The target was the bacterial NADP-dependent 3-hydroxy acid dehydrogenase YdfG.

Target sequence: MNLKDKIVVITGAGSGMGRAYAKVYAEAGAHLALNDYNASALAETVALYGNPQTISCSFDVADRSAMFAFAEQVLKTFGRVDIVINNAGILGGFKPVWELTPSEFERTLSINLGGVVNGTQAFLPAMLKAQSGQIVNVSSIFGLIGAPNHGDYSASKFAVRGFTEALMTELQETGVTAHLVHPGGIATDICKINGEEQAFSKHYLKTSAEDIAYHVRTKLSKGSAKIVYGKDSLKTWLASNFMPLKWLAKLVWFDIKPVLDPSPYNKVRR

Starting minibinder sequence: MSKEEKAFILMLAAFLAAADVFEDTGDLKETAKILKKAWDKLEKKGLLTDELKKNYQAFLDMLEDRDPNFEKYKKYFQ

The two are predicted to dock like this:
Amino acid sequence: MNLKDKIVVITGAGSGMGRAYAKVYAEAGAHLALNDYNASALAETVALYGNPQTISCSFDVADRSAMFAFAEQVLKTFGRVDIVINNAGILGGFKPVWELTPSEFERTLSINLGGVVNGTQAFLPAMLKAQSGQIVNVSSIFGLIGAPNHGDYSASKFAVRGFTEALMTELQETGVTAHLVHPGGIATDICKINGEEQAFSKHYLKTSAEDIAYHVRTKLSKGSAKIVYGKDSLKTWLASNFMPLKWLAKLVWFDIKPVLDPSPYNKVRR
Amino acid sequence: MSKEEKAFILMLAAFLAAADVFEDTGDLKETAKILKKAWDKLEKKGLLTDELKKNYQAFLDMLEDRDPNFEKYKKYFQ
């Protein structure tokens, strides 16, 4: 695959999946425009995979004016944008709905959904003018199913799906395409809540992140609208599409229950 | 539960087990064995609904999307 001189924007590029995207697109010859909230993590990614033309800017993707200033800088420097990967996100409060605070819920939505909306709206006009470009919005397999302790996270990732699917319909007669990614990773969120790094240790996540990033790049080059890949992703996709919701809720609860902190649930158990 | 509900649950369990095998190994022959065992059992009993047939095809479509060699192994799912 040759993306020489293509301009790829990646949010949340300082670590994890975002850093993996930076790697695989740099390897394909693309020029990178990178965001992350953590300035030192972003600098590490630039050192690993950047070139002299790389743009990087540290800001919160929920900050709309910062995103639009970033897009202005990218377009001023390169004159174009070919791929925007709206990847930045947070895992949320990791607690049942009755213990989530409004500020936790609102923060998760502002970053995971608001950041996607901001990044899309900041770059889409230039793509439409050029009649070329790909908007890539990263959801999760928790954007296919709801899971306990993920009310804020799943809500935000389902919203990214809804936003992206609407955008797909709006773009049908244009040269611009929108793409939805549901990466696997259910066990990582659960292990953090219990204080253990079992299924998604930093080592495993780093390796799995690169495999997912290569798969996504390949599928985008083939024009795939929805990309579902990574650990547990096929099983989750099947359950979300084939299973009656009543059965799905039961399956998900009993699958995840053993790795949850039981105390919030014990307080309300009949 | 009705016979139809039990058949749906059996086939759903087979889909989930086959998905695990495929994700863990990539082995399309073993994936097919799991699905065909449940599928053939339900076929003999006349319990294959239109919904189950639709779901079976959707599962095969997803395997084809994931594995470029799927066409080579398609006969094992038939």
């Amino acid at each position: 695959m040759n993306l020489k001189d293509k301009i790829v924007v990646i949010t949340g590029a300082g670590s994890g999946m975002g850093r993996a995207y930076a790697k695989v697109y740099a390897e394909a010859g693309a020029h990178l425009a990178l965001n992350d909230y953590n300035a030192s993590a972003l600098a590490e990614t630039v050192a690993l995979y950047g070139n002299p033309q790389t743009i990087s800017c540290s800001f919160d993707v929920a900050d709309r004016s910062a995103m639009f200033a970033f897009a202005e800088q990218v377009l001023k420097t390169f004159g174009r944008v070919d791929i925007v990967i709206n990847n930045a996100g947070i895992l949320g409060g990791f607690k049942p709905v009755w213990e989530l605070t409004p500020s936790e819920f609102e923060r998760t939505l502002s970053i995971n959904l608001g950041g996607v909306v901001n990044g899309t709206q900041a770059f889409l006009p230039a793509m439409l003018k050029a009649q070329s470009g790909q908007i890539v919005n990263v959801s999760s397999i928790f954007g296919l199913i709801g899971a306990p302790n993920h009310g804020d996270y799943s809500a935000s990732k389902f919203a990214v799906r809804g936003f992206t699917e609407a955008l797909m319909t709006e773009l049908q007669e244009t040269g611009v395409t929108a793409h939805l990614v549901h990466p696997g990773g259910i066990a990582t969120d659960i292990c953090k809540i219990n204080g253990e790094e079992q299924a998604f240790s930093k080592h495993y996540l780093k390796t799995s992140a690169e495999d997912i990033a290569y798969h996504v790049r390949t599928k985008l080059s083939k024009g795939s609208a929805k990309i579902v890949y990574g650990k547990d992703s096929l099983k989750t996709w099947l359950a979300s599409n084939f299973m009656p919701l009543k059965w799905l809720a039961k399956l998900v609860w009993f699958d995840i229950k053993p790795v949850l902190d039981p105390s919030p649930y014990n307080k309300v158990r009949r | 539960m009705s016979k139809e509900e039990k058949a749906f649950i059996l086939m759903l369990a087979a889909f989930l087990a086959a998905a695990d095998v495929f994700e863990d190994t990539g082995d399309l022959k073993e994936t097919a064995k799991i699905l065909k065992k449940a599928w053939d059992k339900l076929e003999k009993k006349g319990l294959l609904t239109d919904e189950l047939k639709k779901n079976y095809q959707a599962f095969l479509d997803m395997l084809e999307d994931r594995d470029p060699n799927f066409e080579k192994y398609k006969k094992y799912f038939q």

All structures and binding effects described here were computed, and none should be taken as an experimental result.

The first variant made the mutation L16F in the binder's first helix, where leucine had rested against target K235. It was predicted to improve binding greatly and became the best design so far. The phenylalanine kept that contact and reached target L238, A239, M243 and L251, while binder F15 also gained a contact with target L238. The larger ring probably covered a hydrophobic patch that leucine had left unfilled.

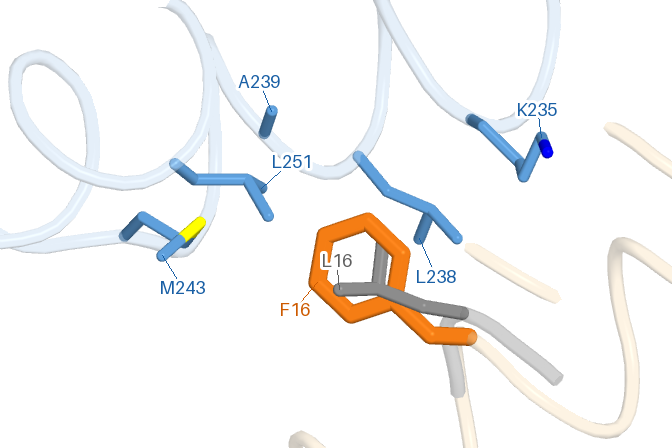
L16F with target K235, L238, A239, M243 and L251, the old side chain in gray, the new one in orange and the target's residues in blue. Dashes in these pictures mark polar contacts in a single prediction; a bond that most other predictions lack is treated as absent in the text.

F8P/A19N changed the same helix, where F8 had touched target P244 and W247, and A19 had touched target L234. Predicted binding was severely impaired, and the model could not place the binder reliably. Proline can disrupt a helix and asparagine brought a polar group toward a leucine, so either mutation could have been responsible.

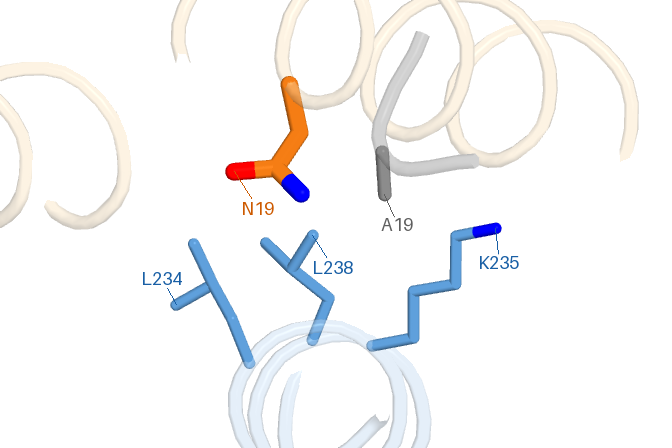
A19N with target L234, K235 and L238.

A19E replaced only the alanine facing target L234. It was expected to reduce affinity sharply, and no dependable bound arrangement emerged. A long, charged side chain may have fitted poorly in this close, nonpolar contact.

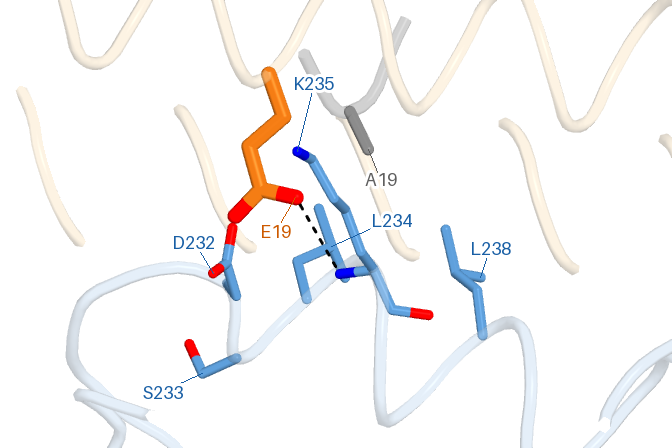
A19E with target D232, S233, L234, K235 and L238.

F15T exchanged a first-helix ring that lay against target L238 and F242. The variant was predicted to impair binding considerably. Threonine still touched target L238 but no longer reached F242, binder F16 lost target M243, and binder D20 sat near the like-charged target D232. Removing the ring probably cost hydrophobic packing and unsettled its neighbors.

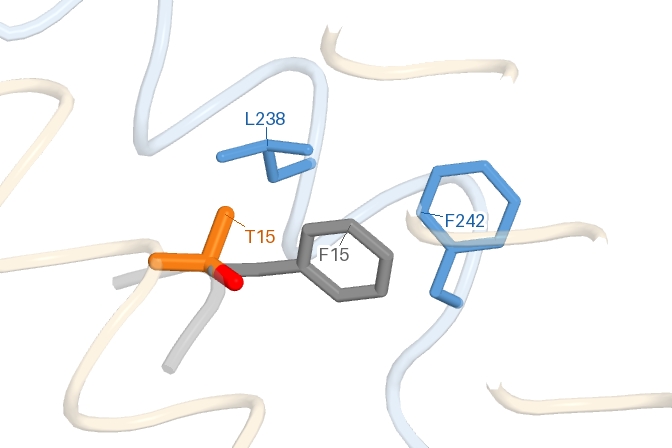
F15T with target L238 and F242.

With A19G, the binder gave up the methyl group that had met target L234. A large drop in affinity was expected, and the binder's placement became uncertain. Glycine offers no side chain for packing and makes helices less stable. Together with the earlier substitutions here, this suggested that the position suited a small, nonpolar, helix-forming residue.

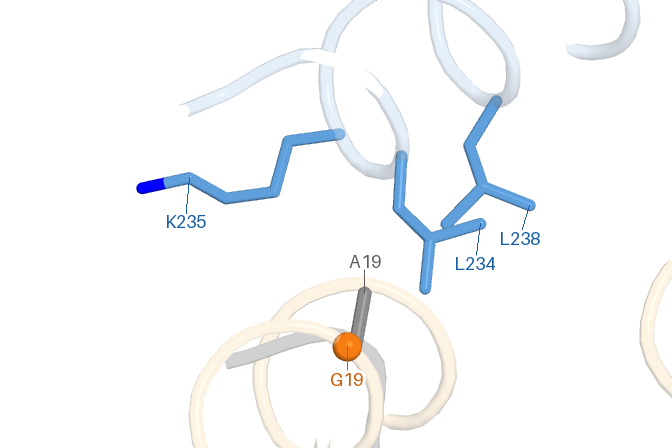
A19G with target L234, K235 and L238.

F16R replaced the ring spanning target K235, L238, A239, M243 and L251. This was predicted to impair binding heavily and yielded no reliable complex. Arginine would have brought a positive charge into a mostly hydrophobic patch beside a lysine, a likely mismatch.

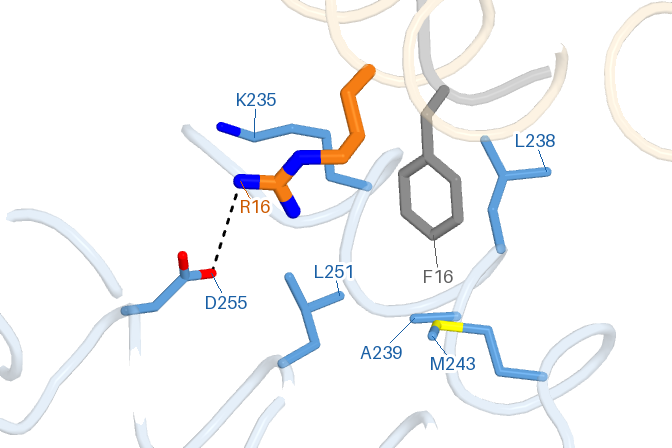
F16R with target K235, L238, A239, M243, L251 and D255.

M62Q lay in the binder's third helix, where methionine had contacted target L234 and W237. It was expected to enhance affinity substantially and joined L16F in the best design so far. Glutamine touched the same residues, so the contacts did not explain the gain. Its polar tip may have suited a partly exposed site while its flexible stem preserved the packing.

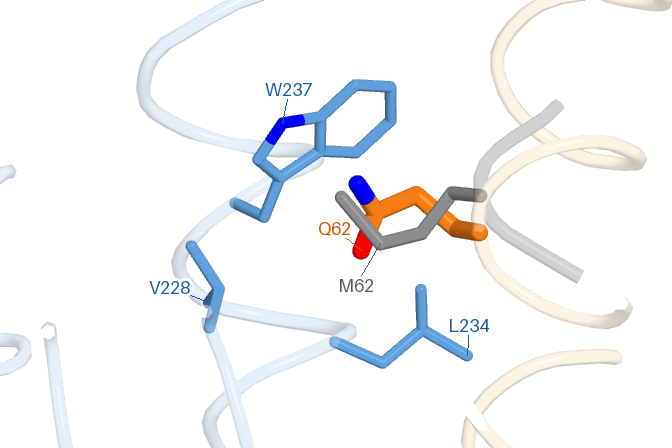
M62Q with target V228, L234 and W237.

Q62H then substituted that glutamine beside target L234 and W237. Binding was predicted to be much weaker. Histidine retained those partners and added target V228, so reaching more of the target was not enough. A rigid ring may have fitted less comfortably than the slender amide side chain.

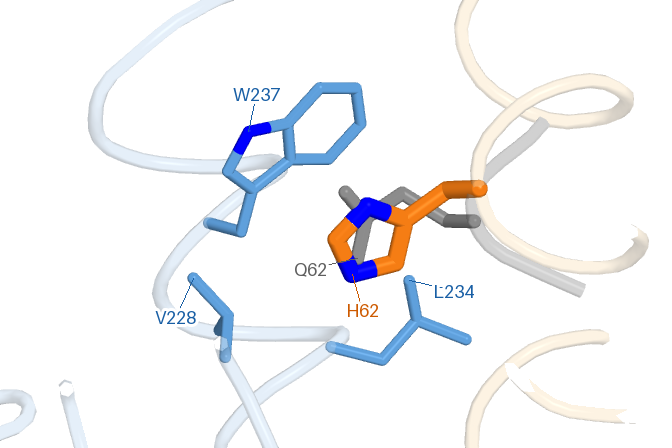
Q62H with target V228, L234 and W237.

A58I enlarged a third-helix alanine that sat against target W237 and F242. The mutation was expected to reduce affinity markedly. Isoleucine touched the same aromatic residues, but binder F15 lost target L238 and binder L12 picked up target F242. The added bulk probably shifted the surrounding packing.

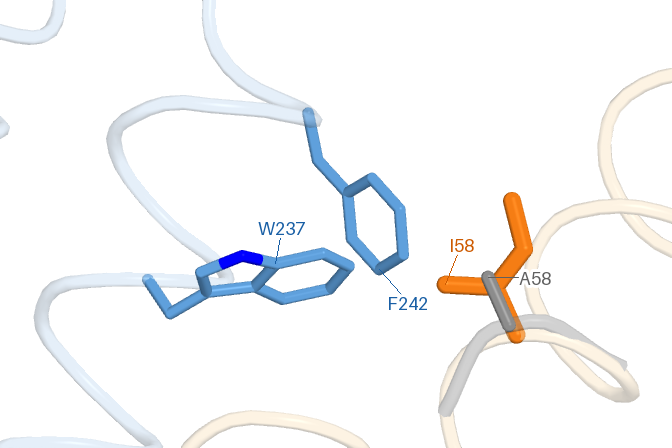
A58I with target W237 and F242.

F16I put a branched aliphatic side chain in place of the ring contacting target K235, L238, A239 and M243. It was predicted to impair binding greatly. Isoleucine reached only target K235, and binder A58 lost target W237. As with the original leucine, hydrophobicity without the ring's reach seemed insufficient.

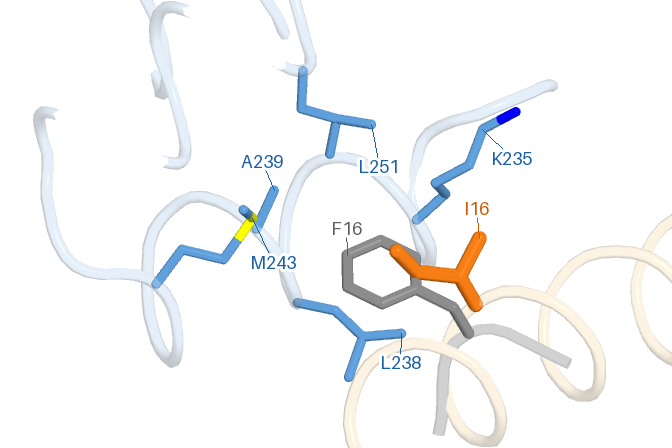
F16I with target K235, L238, A239, M243 and L251.

Q62H/R66I altered the third helix. Q62 had touched target L234 and W237, while R66 had hydrogen-bonded to target S233 and the V228 backbone and leaned on target Y229 and L234. Expected affinity fell steeply. H62 contacted target V228 and W237, I66 only grazed target H215, K219, V228 and L234, and binder A58 lost target W237. Losing the arginine's hydrogen bonds may have hurt, but Q62H had already fared badly alone, so the cost of R66I could not be separated.

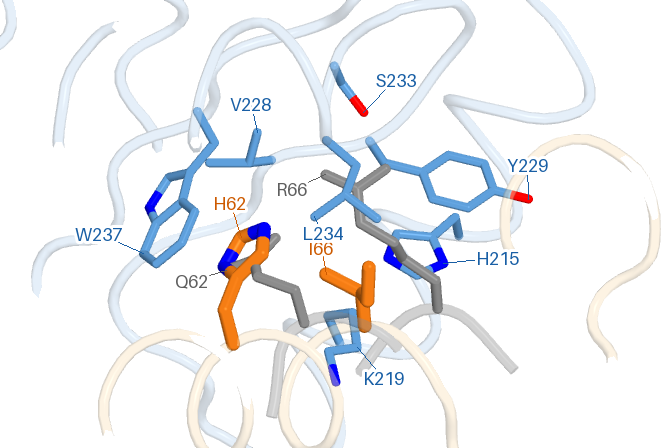
Q62H/R66I with target H215, K219, V228, Y229, S233, L234 and W237.

F8Y/I9V changed neighbors early in the first helix, where F8 had touched target P244 and I9 had by then no consistent partner. The pair was predicted to improve binding, and both mutations entered the best design so far. Y8 lay against target F242 and hydrogen-bonded to its backbone, while V9 met target W247. The tyrosine hydroxyl and the valine's packing could each have helped.

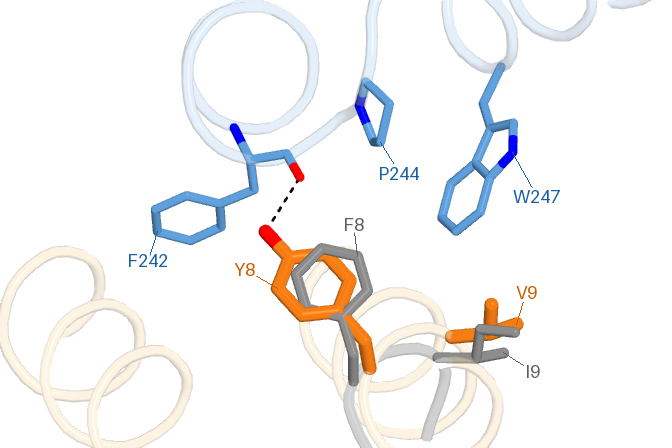
F8Y/I9V with target F242, P244 and W247.

E23L/F59M involved the first and third helices. E23 had contacted target D232 and L234 and accepted hydrogen bonds from the backbone of target S233 and L234, while F59 had touched target L234 and L238. The variant was expected to reduce affinity severely, and its position on the target was unresolved. Leucine removed a like charge near target D232 but could not keep the hydrogen bonds, and methionine gave up an aromatic surface. Either loss might have mattered.

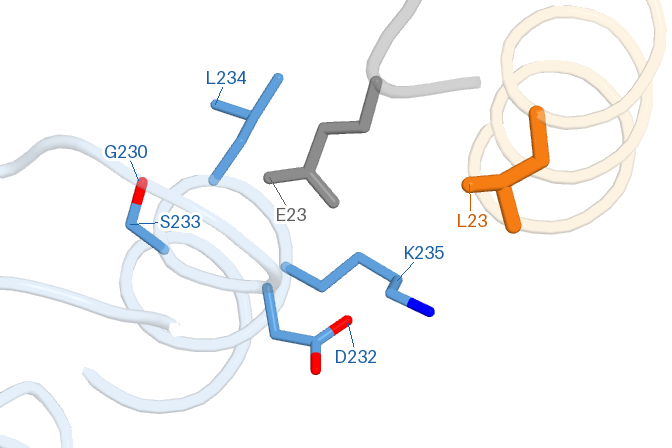
E23L, with the variant laid onto the earlier design's pose, beside target G230, D232, S233, L234 and K235.

L12I swapped the first-helix leucine on target M243 for its isomer. This was predicted to impair binding. Isoleucine touched target F242 instead, and binder D65 lost its packing against target K219. Branching closer to the backbone probably steered the side chain away from the methionine.

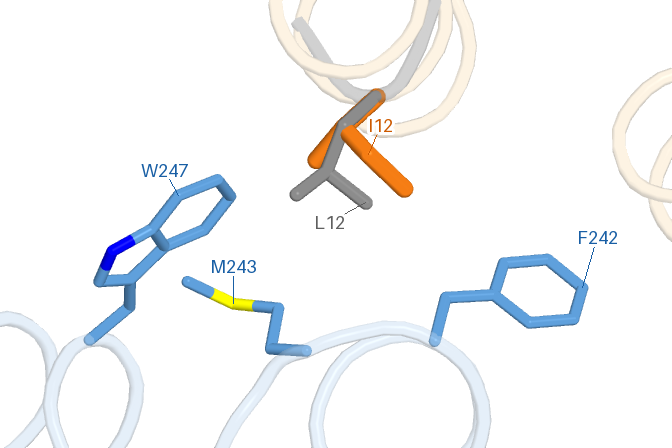
L12I with target F242, M243 and W247.

A58V returned to the alanine facing target W237 and F242. Affinity was expected to be far lower. Valine kept those contacts, but binder D65 no longer packed against target K219, and binder R66 lost its hydrogen bond to target S233. Like isoleucine, it may have been too bulky for the third helix to sit closely.

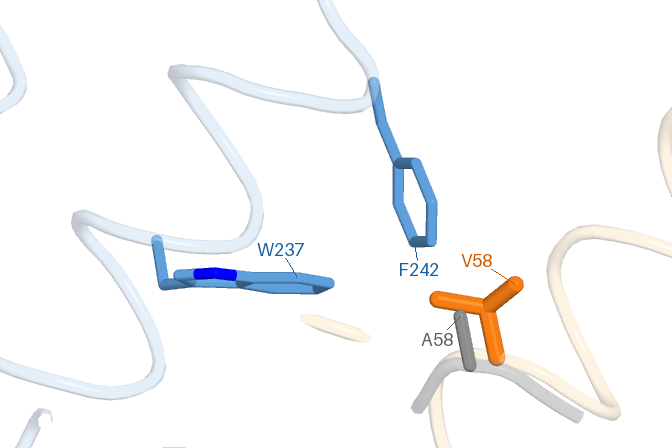
A58V with target W237 and F242.

Y8M replaced the tyrosine that touched target F242 and hydrogen-bonded to its backbone. The mutation was predicted to weaken binding. Methionine contacted target P244 and W247 instead, and binder F59 gained target F242. With V9 unchanged, this suggested that tyrosine contributed in its own right, plausibly through the hydrogen bond.

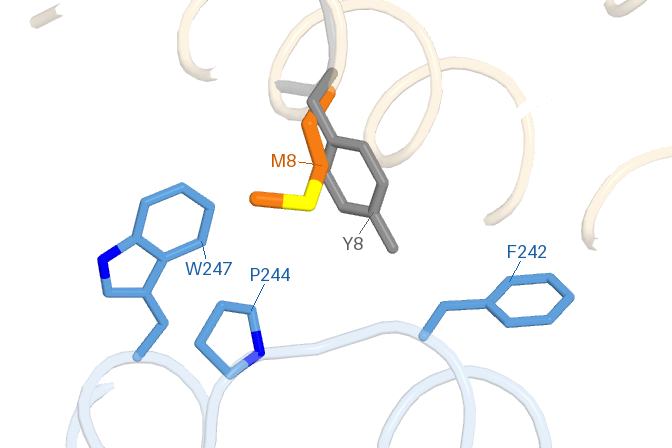
Y8M with target F242, P244 and W247.

E23R reversed the charge of the glutamate that sat near target D232 and hydrogen-bonded to the backbone of target S233 and L234. It was expected to reduce affinity strongly. Arginine formed a salt bridge with target D232 and touched target K231, but lost the backbone bonds and approached the positive target K235. Binder D65 also lost its packing against target K219. The backbone bonds, which leucine could not supply either, seemed to matter more than pairing with the nearby acid.

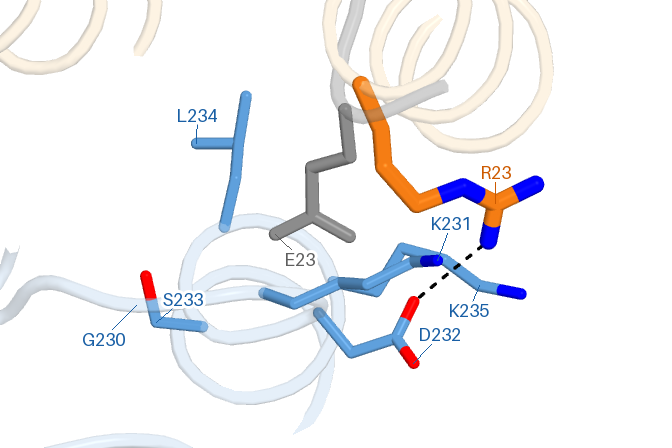
E23R with target G230, K231, D232, S233, L234 and K235.

The best design overall carried F8Y/I9V/L16F/M62Q. It was predicted to bind far better than the starting design, with a confidently modelled interface.

Final sequence: MSKEEKAYVLMLAAFFAAADVFEDTGDLKETAKILKKAWDKLEKKGLLTDELKKNYQAFLDQLEDRDPNFEKYKKYFQ

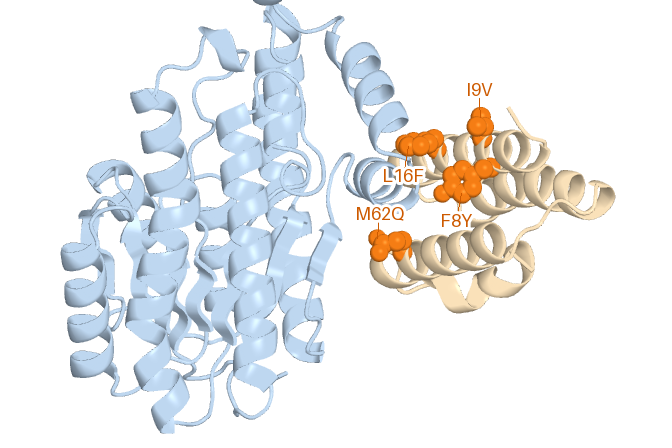
The final complex, with the target in pale blue, the binder in pale orange and the side chains that differ from the start as orange spheres.

The predictions favored a binder that covered the target's hydrophobic surface from L234 to L251 with closely fitted side chains. On the binder, that meant phenylalanine at 15 and 16, leucine at 12, alanine at 19 and 58, and glutamine at 62 against target L234 and W237. Around this core, they favored tyrosine at 8 and glutamate at 23, both hydrogen-bonding to the target backbone. Binder V9, F59 and R66 also contacted the target but were never varied alone, and the salt bridges from binder D20 to target K235 and binder D65 to target K219 were never tested directly.

The predictions argued against smaller or charged replacements for the central rings, branching near the backbone at binder positions 12 and 58, glycine or glutamate at 19, histidine at 62, and trading the backbone hydrogen bonds at 23 for a salt bridge.